Recognition of a Paenibacillus domain by a nanobody

A surface made of β-strands and their connecting loops asks a binder to do several kinds of chemistry at once. Backbone groups need well-aimed hydrogen bonds, nonpolar side chains need cover, and carboxylates need either water or a polar partner. The site studied here presented all of these features. It belonged to a purple acid phosphatase N-terminal domain-containing protein from Paenibacillus, and the sequence used may represent a single domain. All structures and effects were obtained by computing the interface, and none by experiment.

The target sequence was: MAKDDYGNYVKSEVYKFTTLSLSEPLIITGVQAYSTGTTFTKFEWSTNHNATSALYFGVDPLNLDQTAITVEDGGTLHLAYADQLTPGTTYYYQVVAKDDYGNYVKSEVYKFTTLTENK

The starting nanobody was: EVQLVESGGGLVQPGGSLRLSCAASGRTFRYNSAGWYRQAPGKGRELVAGIDNLGIKTGYADSVKGRFTISRDNAKNTLYLQMNSLRPEDTAVYYCAFGIQSLTSGRPRSAKYWGQGTLVTVSS

Backbone model:
Amino acid sequence: MAKDDYGNYVKSEVYKFTTLSLSEPLIITGVQAYSTGTTFTKFEWSTNHNATSALYFGVDPLNLDQTAITVEDGGTLHLAYADQLTPGTTYYYQVVAKDDYGNYVKSEVYKFTTLTENK
Amino acid sequence: EVQLVESGGGLVQPGGSLRLSCAASGRTFRYNSAGWYRQAPGKGRELVAGIDNLGIKTGYADSVKGRFTISRDNAKNTLYLQMNSLRPEDTAVYYCAFGIQSLTSGRPRSAKYWGQGTLVTVSS
């Protein structure tokens, strides 16, 4: 058994060498809009580990040109809202998320419809 | 509560450059879209540039595309606007804004929080 420059015995080289860093896949779940009013909605979604995320929305499902206002992010529970919406209008939305390992994922595109103004 | 403080404005000659900074307080800065607006005398406030919290989507007014660059440093809670090739028509008070929903809109959008503004004057 040989001693290295730090006084340690060489044990198993497999345990002494760091291989490539591995990360688990980043997964978005539980995406929904709720408490939807005439000009306002809340959103929630989850990730399987800590992530920074954003929610994009718009009236054209191929051009989500607005971004929701985030209330809670950076962990696994994510909360946001949008306001100044048009009543009686269908909006499409999609969540994207990024973690510290370089994973970047997108949810499906979902929709919600604001209430109409009666009277 | 979010507080925003702009800096870096001043007097500069046409063709010159300035870099604006916006120092933000509060834990939610890094989770939200931010932008720079400007207001020239006698005009409405207009969006100049916006950036999402991830640093992936950016948007610019047509009048500044190719000359201005928005960026952010979430570790420092700071938003930047690099302004190059400045023109007299860029003269305005520039405002940092936080909590914006549109990055590229041709229409004014309400922001949730605003700074006090920094004056940029481009004059020979």

Residues were numbered sequentially along each chain, without an antibody numbering scheme. Every substitution was made in the nanobody, and each mutant was compared with the baseline, the best design up to that point.

The first substitution, D52R, replaced an aspartate in CDR2 that hydrogen-bonded to the target's Tyr56. It was predicted to be harmful. The arginine lay against Tyr56 and bonded to the backbone of the target's Leu64, but the binder's Leu54, Ile56 and Lys57 lost contact with the target's Ala54, Tyr104 and Tyr56, respectively. The long cation probably intruded on space already used by Lys57 and unsettled the loop.

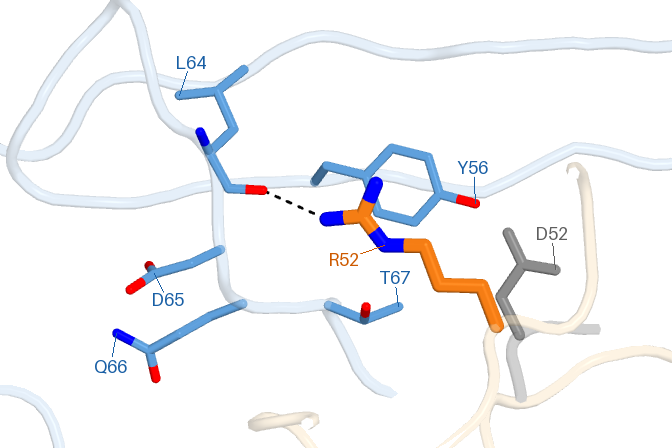
D52R is shown near the target's Tyr56, Leu64 and Asp65, with the old side chain in gray, the new one in orange and target residues in blue. Dashes in these pictures mark polar contacts in a single prediction; only those that persist from model to model count as bonds in the text.

In CDR1, Y31G removed a tyrosine that rested on the target's Thr70, Asp73 and Gly74, bonded to the backbone of Asp73, and used its own backbone to bond to Thr70. The mutant was predicted to be harmless, with no clear gain, and was not kept. Glycine retained only the bond to Thr70, while the neighboring binder residue Asn32 lost its hold on that threonine. Despite its many contacts, the tyrosine apparently brought little net benefit.

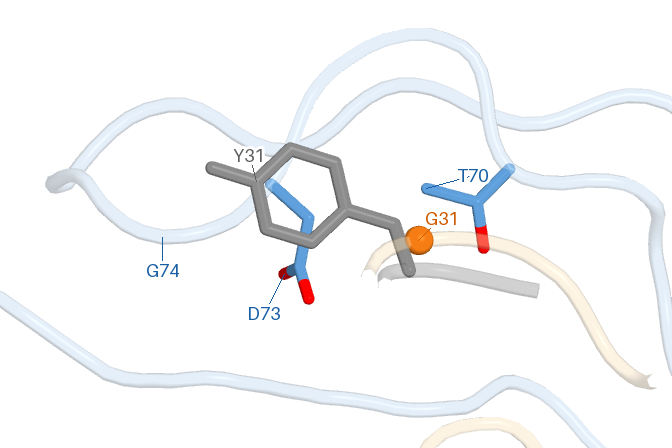
Y31G is shown beside the target's Thr70, Asp73 and Gly74.

K57R exchanged one cation for another in CDR2, where the lysine lay against the target's Tyr56 and donated a hydrogen bond to the Leu64 backbone. This was predicted to be helpful, and the mutant became the baseline. Arginine had the same partners, so the contacts alone did not explain the gain. Its flat guanidinium group may have suited an aromatic neighbor and a backbone carbonyl better than the ammonium group of lysine did.

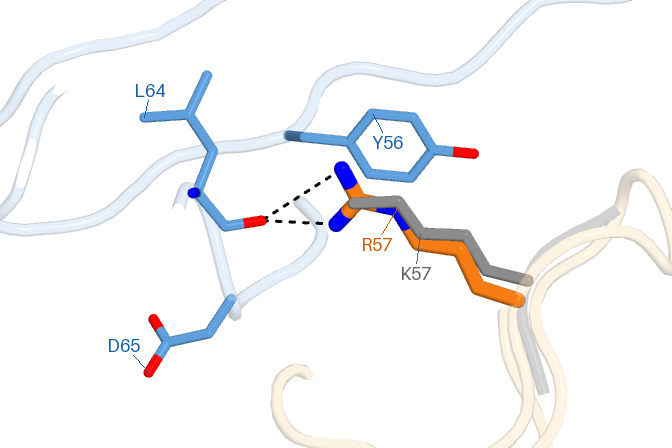
K57R appears with the target's Tyr56, Leu64 and Asp65.

Lys112 of CDR3 leaned on the target's Tyr81 and formed a salt bridge with Asp83. Its replacement in K112Q was predicted to be harmful. Glutamine only grazed the target's Ile69 and Tyr81. Being shorter and neutral, it probably could replace neither the ion pair nor the packing of the lysine's hydrocarbon stem.

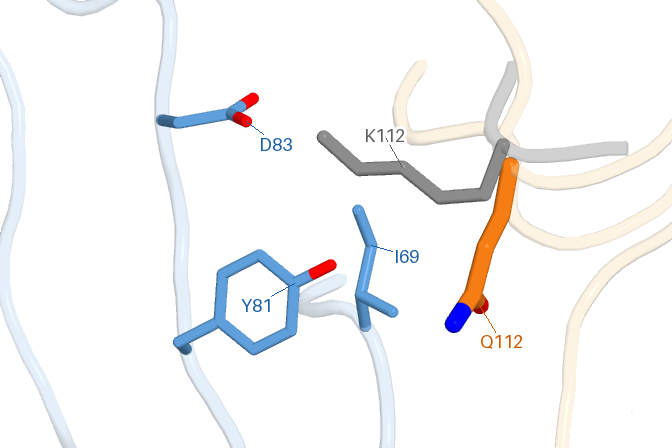
K112Q is drawn with the target's Ile69, Tyr81 and Asp83.

G99L added a branched side chain in CDR3, where glycine had just brushed the target's Ile69. The prediction was that this would be harmful. Leucine did settle against Ile69, but the binder's Asn32 lost contact with that residue and Lys112 came away from the target's Tyr81. The new hydrophobic contact seemed to come at the expense of existing ones.

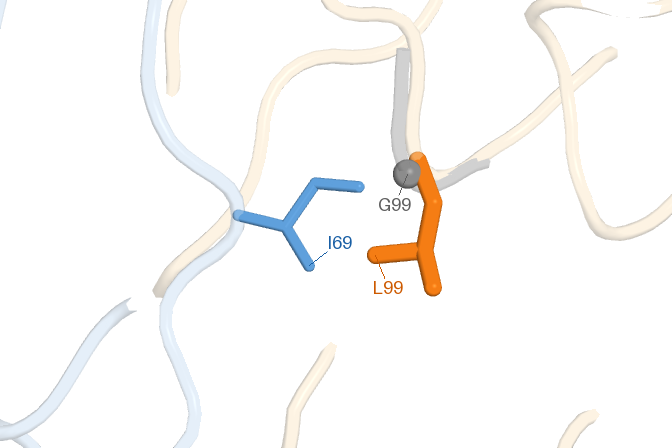
G99L is shown next to the target's Ile69.

L54I moved a side-chain branch in CDR2, at a leucine touching the target's Thr52, Ala54 and Lys98. This substitution was predicted to be harmful. Isoleucine contacted Thr52, Ser53 and Ala54 and bonded through its backbone to Lys98, yet the binder's Asn32 lost its contacts with the target's Ile69 and Thr70. Branching closer to the backbone may have shifted the fit enough to disturb CDR1.

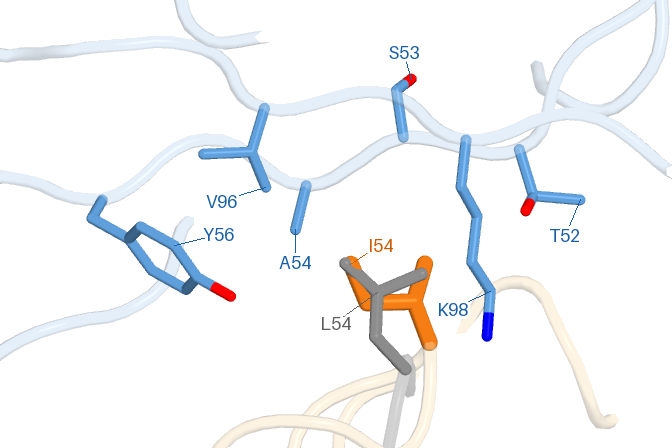
L54I appears among the target's Thr52, Ser53, Ala54 and Lys98.

Thr28 in CDR1 made only glancing contact with the target's Val71. Removing its side chain in T28G was predicted to be harmful. Glycine had no persistent contact, and the binder's Tyr31 lost its bond to the target's Asp73 while Asn32 left Ile69. The threonine may have mattered mainly by restraining the loop, which glycine would leave more flexible.

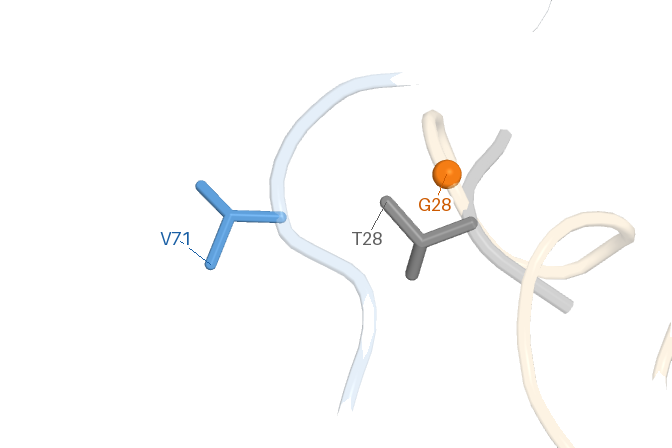
T28G is shown near the target's Val71.

Y31F deleted the hydroxyl of the CDR1 tyrosine, a residue that in this baseline lay on the target's Thr70 and Asp73 and hydrogen-bonded to both. The mutant was predicted to be helpful and was carried forward with Arg57. Phenylalanine gave up those bonds but spread across Thr70, Val71, Glu72 and Asp73. Without a hydroxyl to satisfy, the ring presumably found a closer fit along the strand, earning a benefit that tyrosine had not shown over glycine.

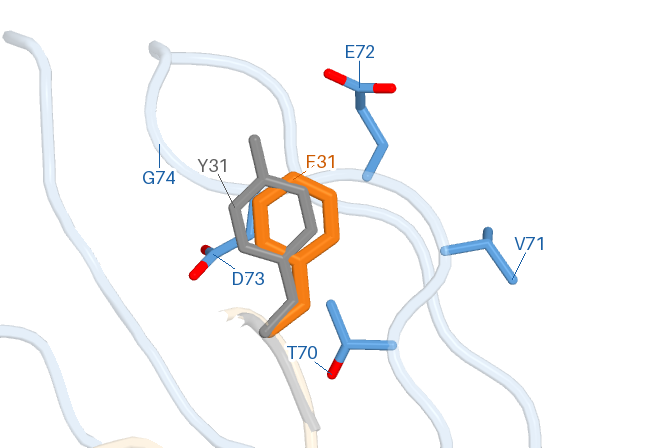
Y31F is drawn along the target's Thr70 to Gly74.

R27S shortened the CDR1 arginine that formed a salt bridge with the target's Glu72. It was predicted to be very harmful. Serine made no lasting contact. The binder's Phe31 also slid from Val71 and Glu72 toward Gly74, recovering a backbone bond to Thr70. The ion pair therefore seemed both to contribute directly and to hold the ring in place.

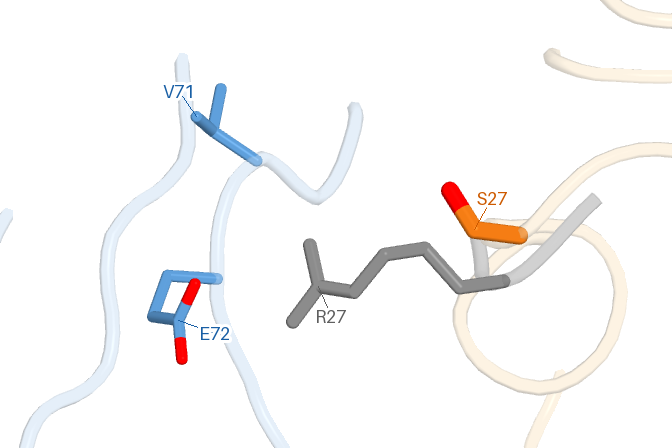
R27S appears with the target's Val71 and Glu72.

S102R introduced a cation in CDR3, at a serine that lightly touched the target's Asp65. The effect was predicted to be harmless but no improvement, so serine stayed. Arginine formed a salt bridge with Asp65 and lay against Gln66. The cost of desolvating the charges and ordering a long side chain may have cancelled the attraction.

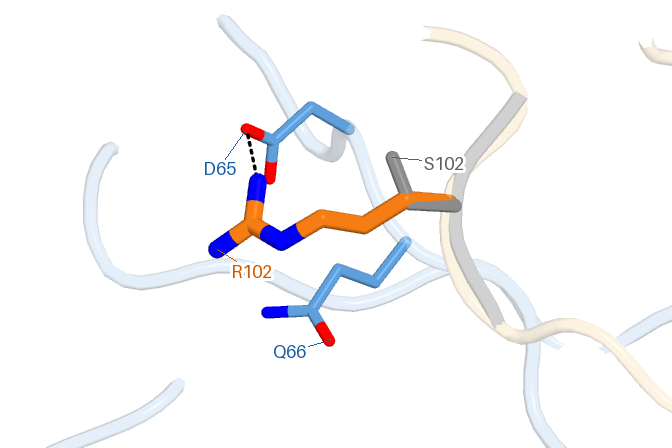
S102R is shown beside the target's Asp65 and Gln66.

F31S put a small polar residue in place of the CDR1 ring that covered the target's Thr70 through Asp73. This mutant was predicted to be severely harmful. Serine touched only Thr70, to which its backbone bonded. The binder's Arg27 lost its salt bridge and Asn32 its packing on Thr70, although Gln101 gained contact with the target's Ala82. Glycine had been tolerated, but it was judged against tyrosine and had spared the salt bridge. Serine probably forfeited both the better-seated ring and the neighboring ion pair.

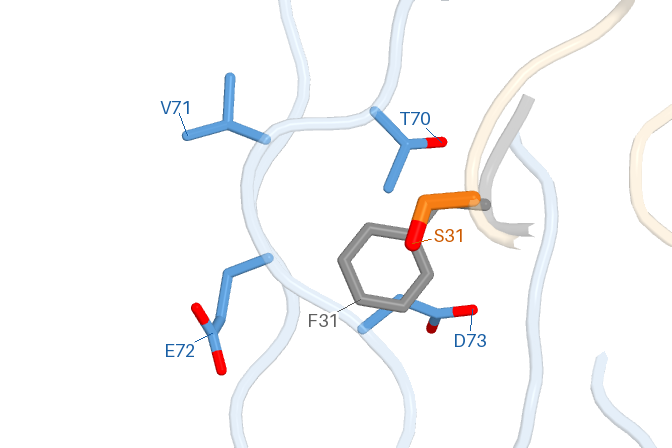
F31S is drawn with the target's Thr70, Val71, Glu72 and Asp73.

G99S placed a small side chain at the CDR3 glycine that skimmed the target's Ile69. It was predicted to be very harmful. Serine made fuller contact with Ile69, but the Arg27 salt bridge broke and the binder's Phe31 left the target's Val71 and Glu72. Even a modest addition here appeared to displace CDR1.

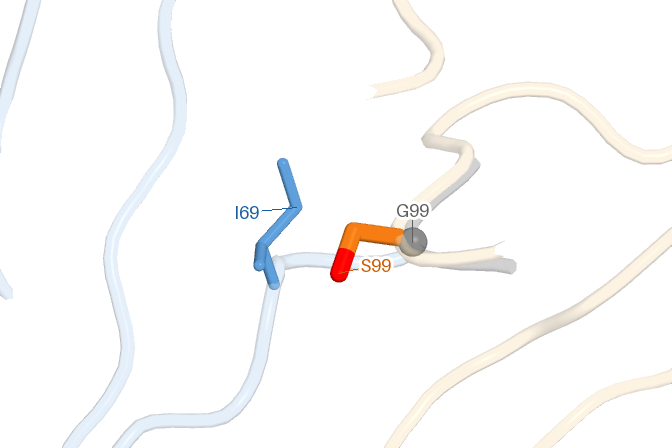
G99S is shown with the target's Ile69.

G99W set a large aromatic group at the same lightly touching glycine. Strongly harmful was again the predicted outcome. Tryptophan rested on the target's Ile69, and CDR1 suffered the same losses as with serine, though Phe31 gained a backbone bond to the target's Thr70. Since small, medium and large replacements had all fared poorly, the position probably required either the absence of a side chain or a backbone conformation accessible to glycine.

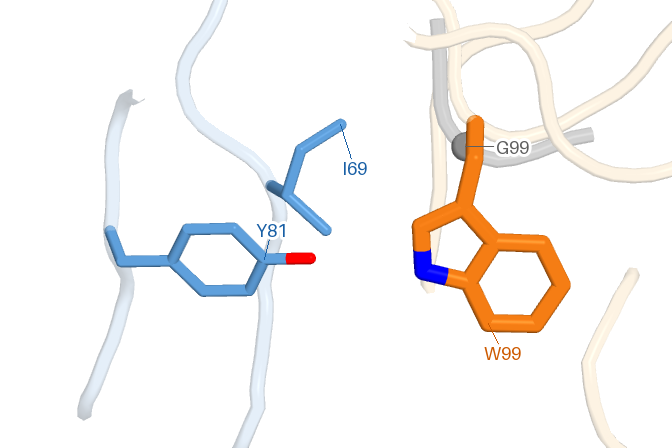
G99W appears near the target's Ile69 and Tyr81.

R57K restored the original lysine in CDR2, where arginine contacted the target's Tyr56 and bonded to the Leu64 backbone. The reversion was predicted to be harmful. Lysine kept both interactions, while the binder's Leu54 lost a backbone bond to the target's Lys98. The preference for arginine thus held with Phe31 present, perhaps because it supported the surrounding loop better.

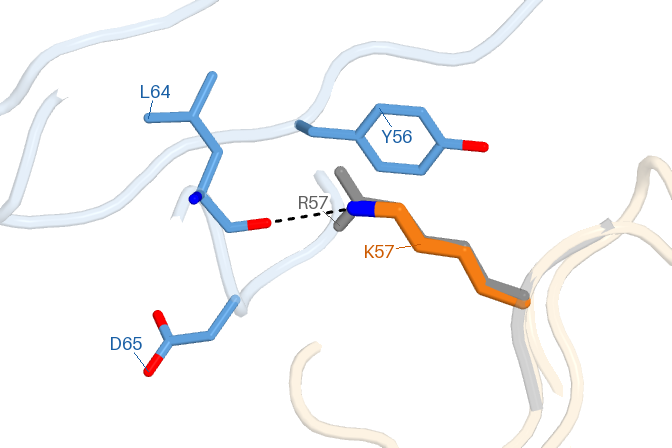
R57K is drawn beside the target's Tyr56, Leu64 and Asp65.

Ser33 of CDR1 was in marginal contact with the target's Thr67. Enlarging it through S33Y was predicted to be highly harmful. No reliable bound arrangement emerged, so new contacts could not be assigned. A lack of room for the ring was a plausible but unconfirmed cause.

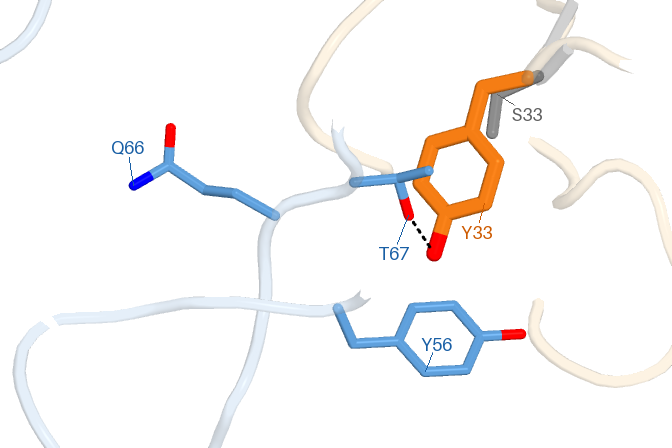
S33Y is shown with the target's Tyr56, Gln66 and Thr67.

R57H offered an imidazole in place of the CDR2 guanidinium that engaged the target's Tyr56 and Leu64. The substitution was predicted to be harmful. Histidine stayed against Tyr56 but made no bond to Leu64, and new contacts from the binder's Leu54 and Gln101 to the target's Val96 and Ala82, respectively, did not compensate. The shorter, mostly neutral side chain probably lacked the reach to serve both partners.

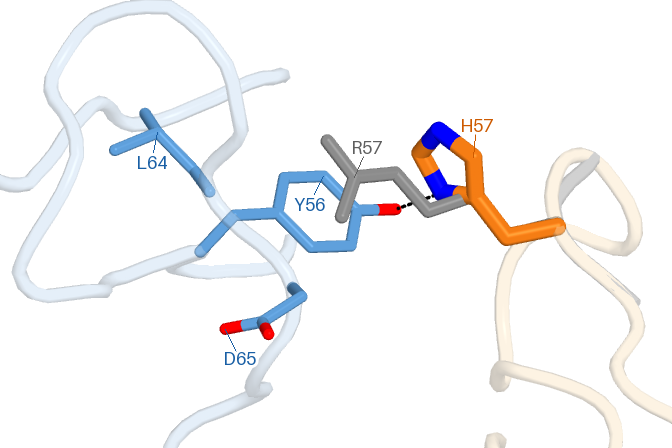
R57H appears with the target's Tyr56, Leu64 and Asp65.

G55E added a carboxylate in CDR2, at a glycine with no sustained target contact. It was predicted to be helpful, and the mutant became the baseline. Glutamate had no sustained contact either, leaving the gain unexplained by the interface. A less flexible loop or a longer-range electrostatic effect was possible.

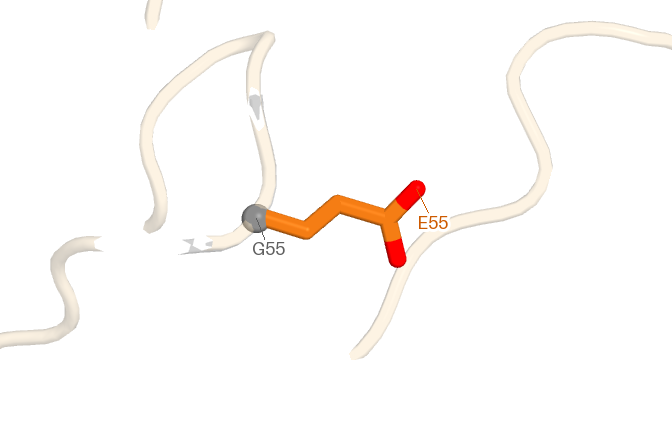
G55E is shown with no target residue close enough to be drawn.

N53Y replaced a CDR2 asparagine that hydrogen-bonded to the backbone of the target's Ser53. The prediction was a markedly harmful effect. Tyrosine lay on the target's Thr52 without making that bond, and the binder's Phe31 lost Val71 and Glu72, although Gln101 picked up Ala82. The bulky ring probably sacrificed a well-aimed polar interaction and disturbed CDR1 as well.

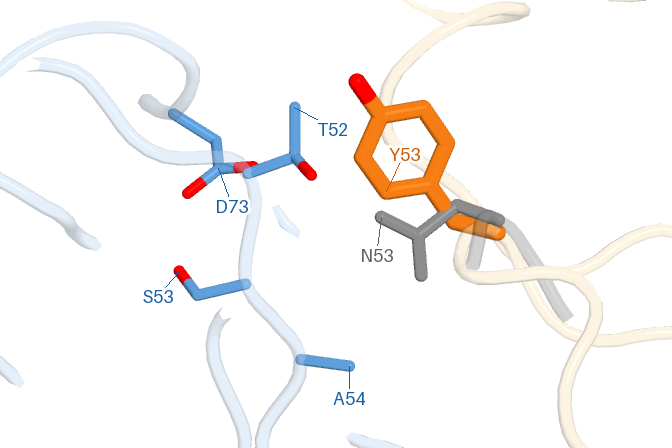
N53Y is drawn among the target's Thr52, Ser53, Ala54 and Asp73.

The best design overall combined K57R, Y31F and G55E. It was predicted to be far better than the starting nanobody, and its interface was modelled with confidence.

Its sequence was: EVQLVESGGGLVQPGGSLRLSCAASGRTFRFNSAGWYRQAPGKGRELVAGIDNLEIRTGYADSVKGRFTISRDNAKNTLYLQMNSLRPEDTAVYYCAFGIQSLTSGRPRSAKYWGQGTLVTVSS

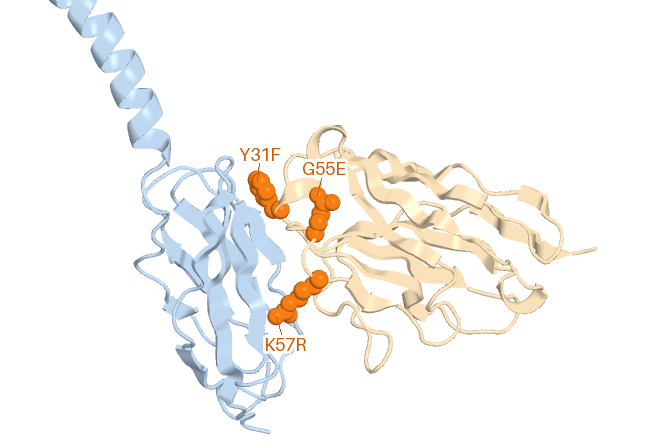
The whole final complex is shown with the target in pale blue, the binder in pale orange and the side chains that differ from the start as orange spheres.

The predictions favored a binder that held the target's Thr70 to Asp73 stretch with phenylalanine at position 31 and paired Arg27 with the target's Glu72. At the target's Tyr56 and Leu64, they preferred arginine at binder position 57 to lysine or histidine. They also supported the compact hydrogen-bonding residues Asp52 and Asn53, leucine over isoleucine at 54, and the cation of Lys112 against the target's Tyr81 and Asp83. The binder's Asn32, Ile56 and Gln101 completed the interface at the target's Thr70, Tyr104 and the Thr67, Ile69 and Asp83 patch, respectively, but were never varied.

Among binder positions with little direct contact, the predictions favored threonine at 28, serine at 33, glutamate at 55 and glycine at 99. They argued against every side chain tried at 99, against bulky replacements at 33, 52 and 53, and against removing the cations at 27 and 112, while an extra salt bridge from 102 offered no advantage. Above all, they favored keeping the fit of CDR1 intact, since a contact gained elsewhere did not make up for disturbing it.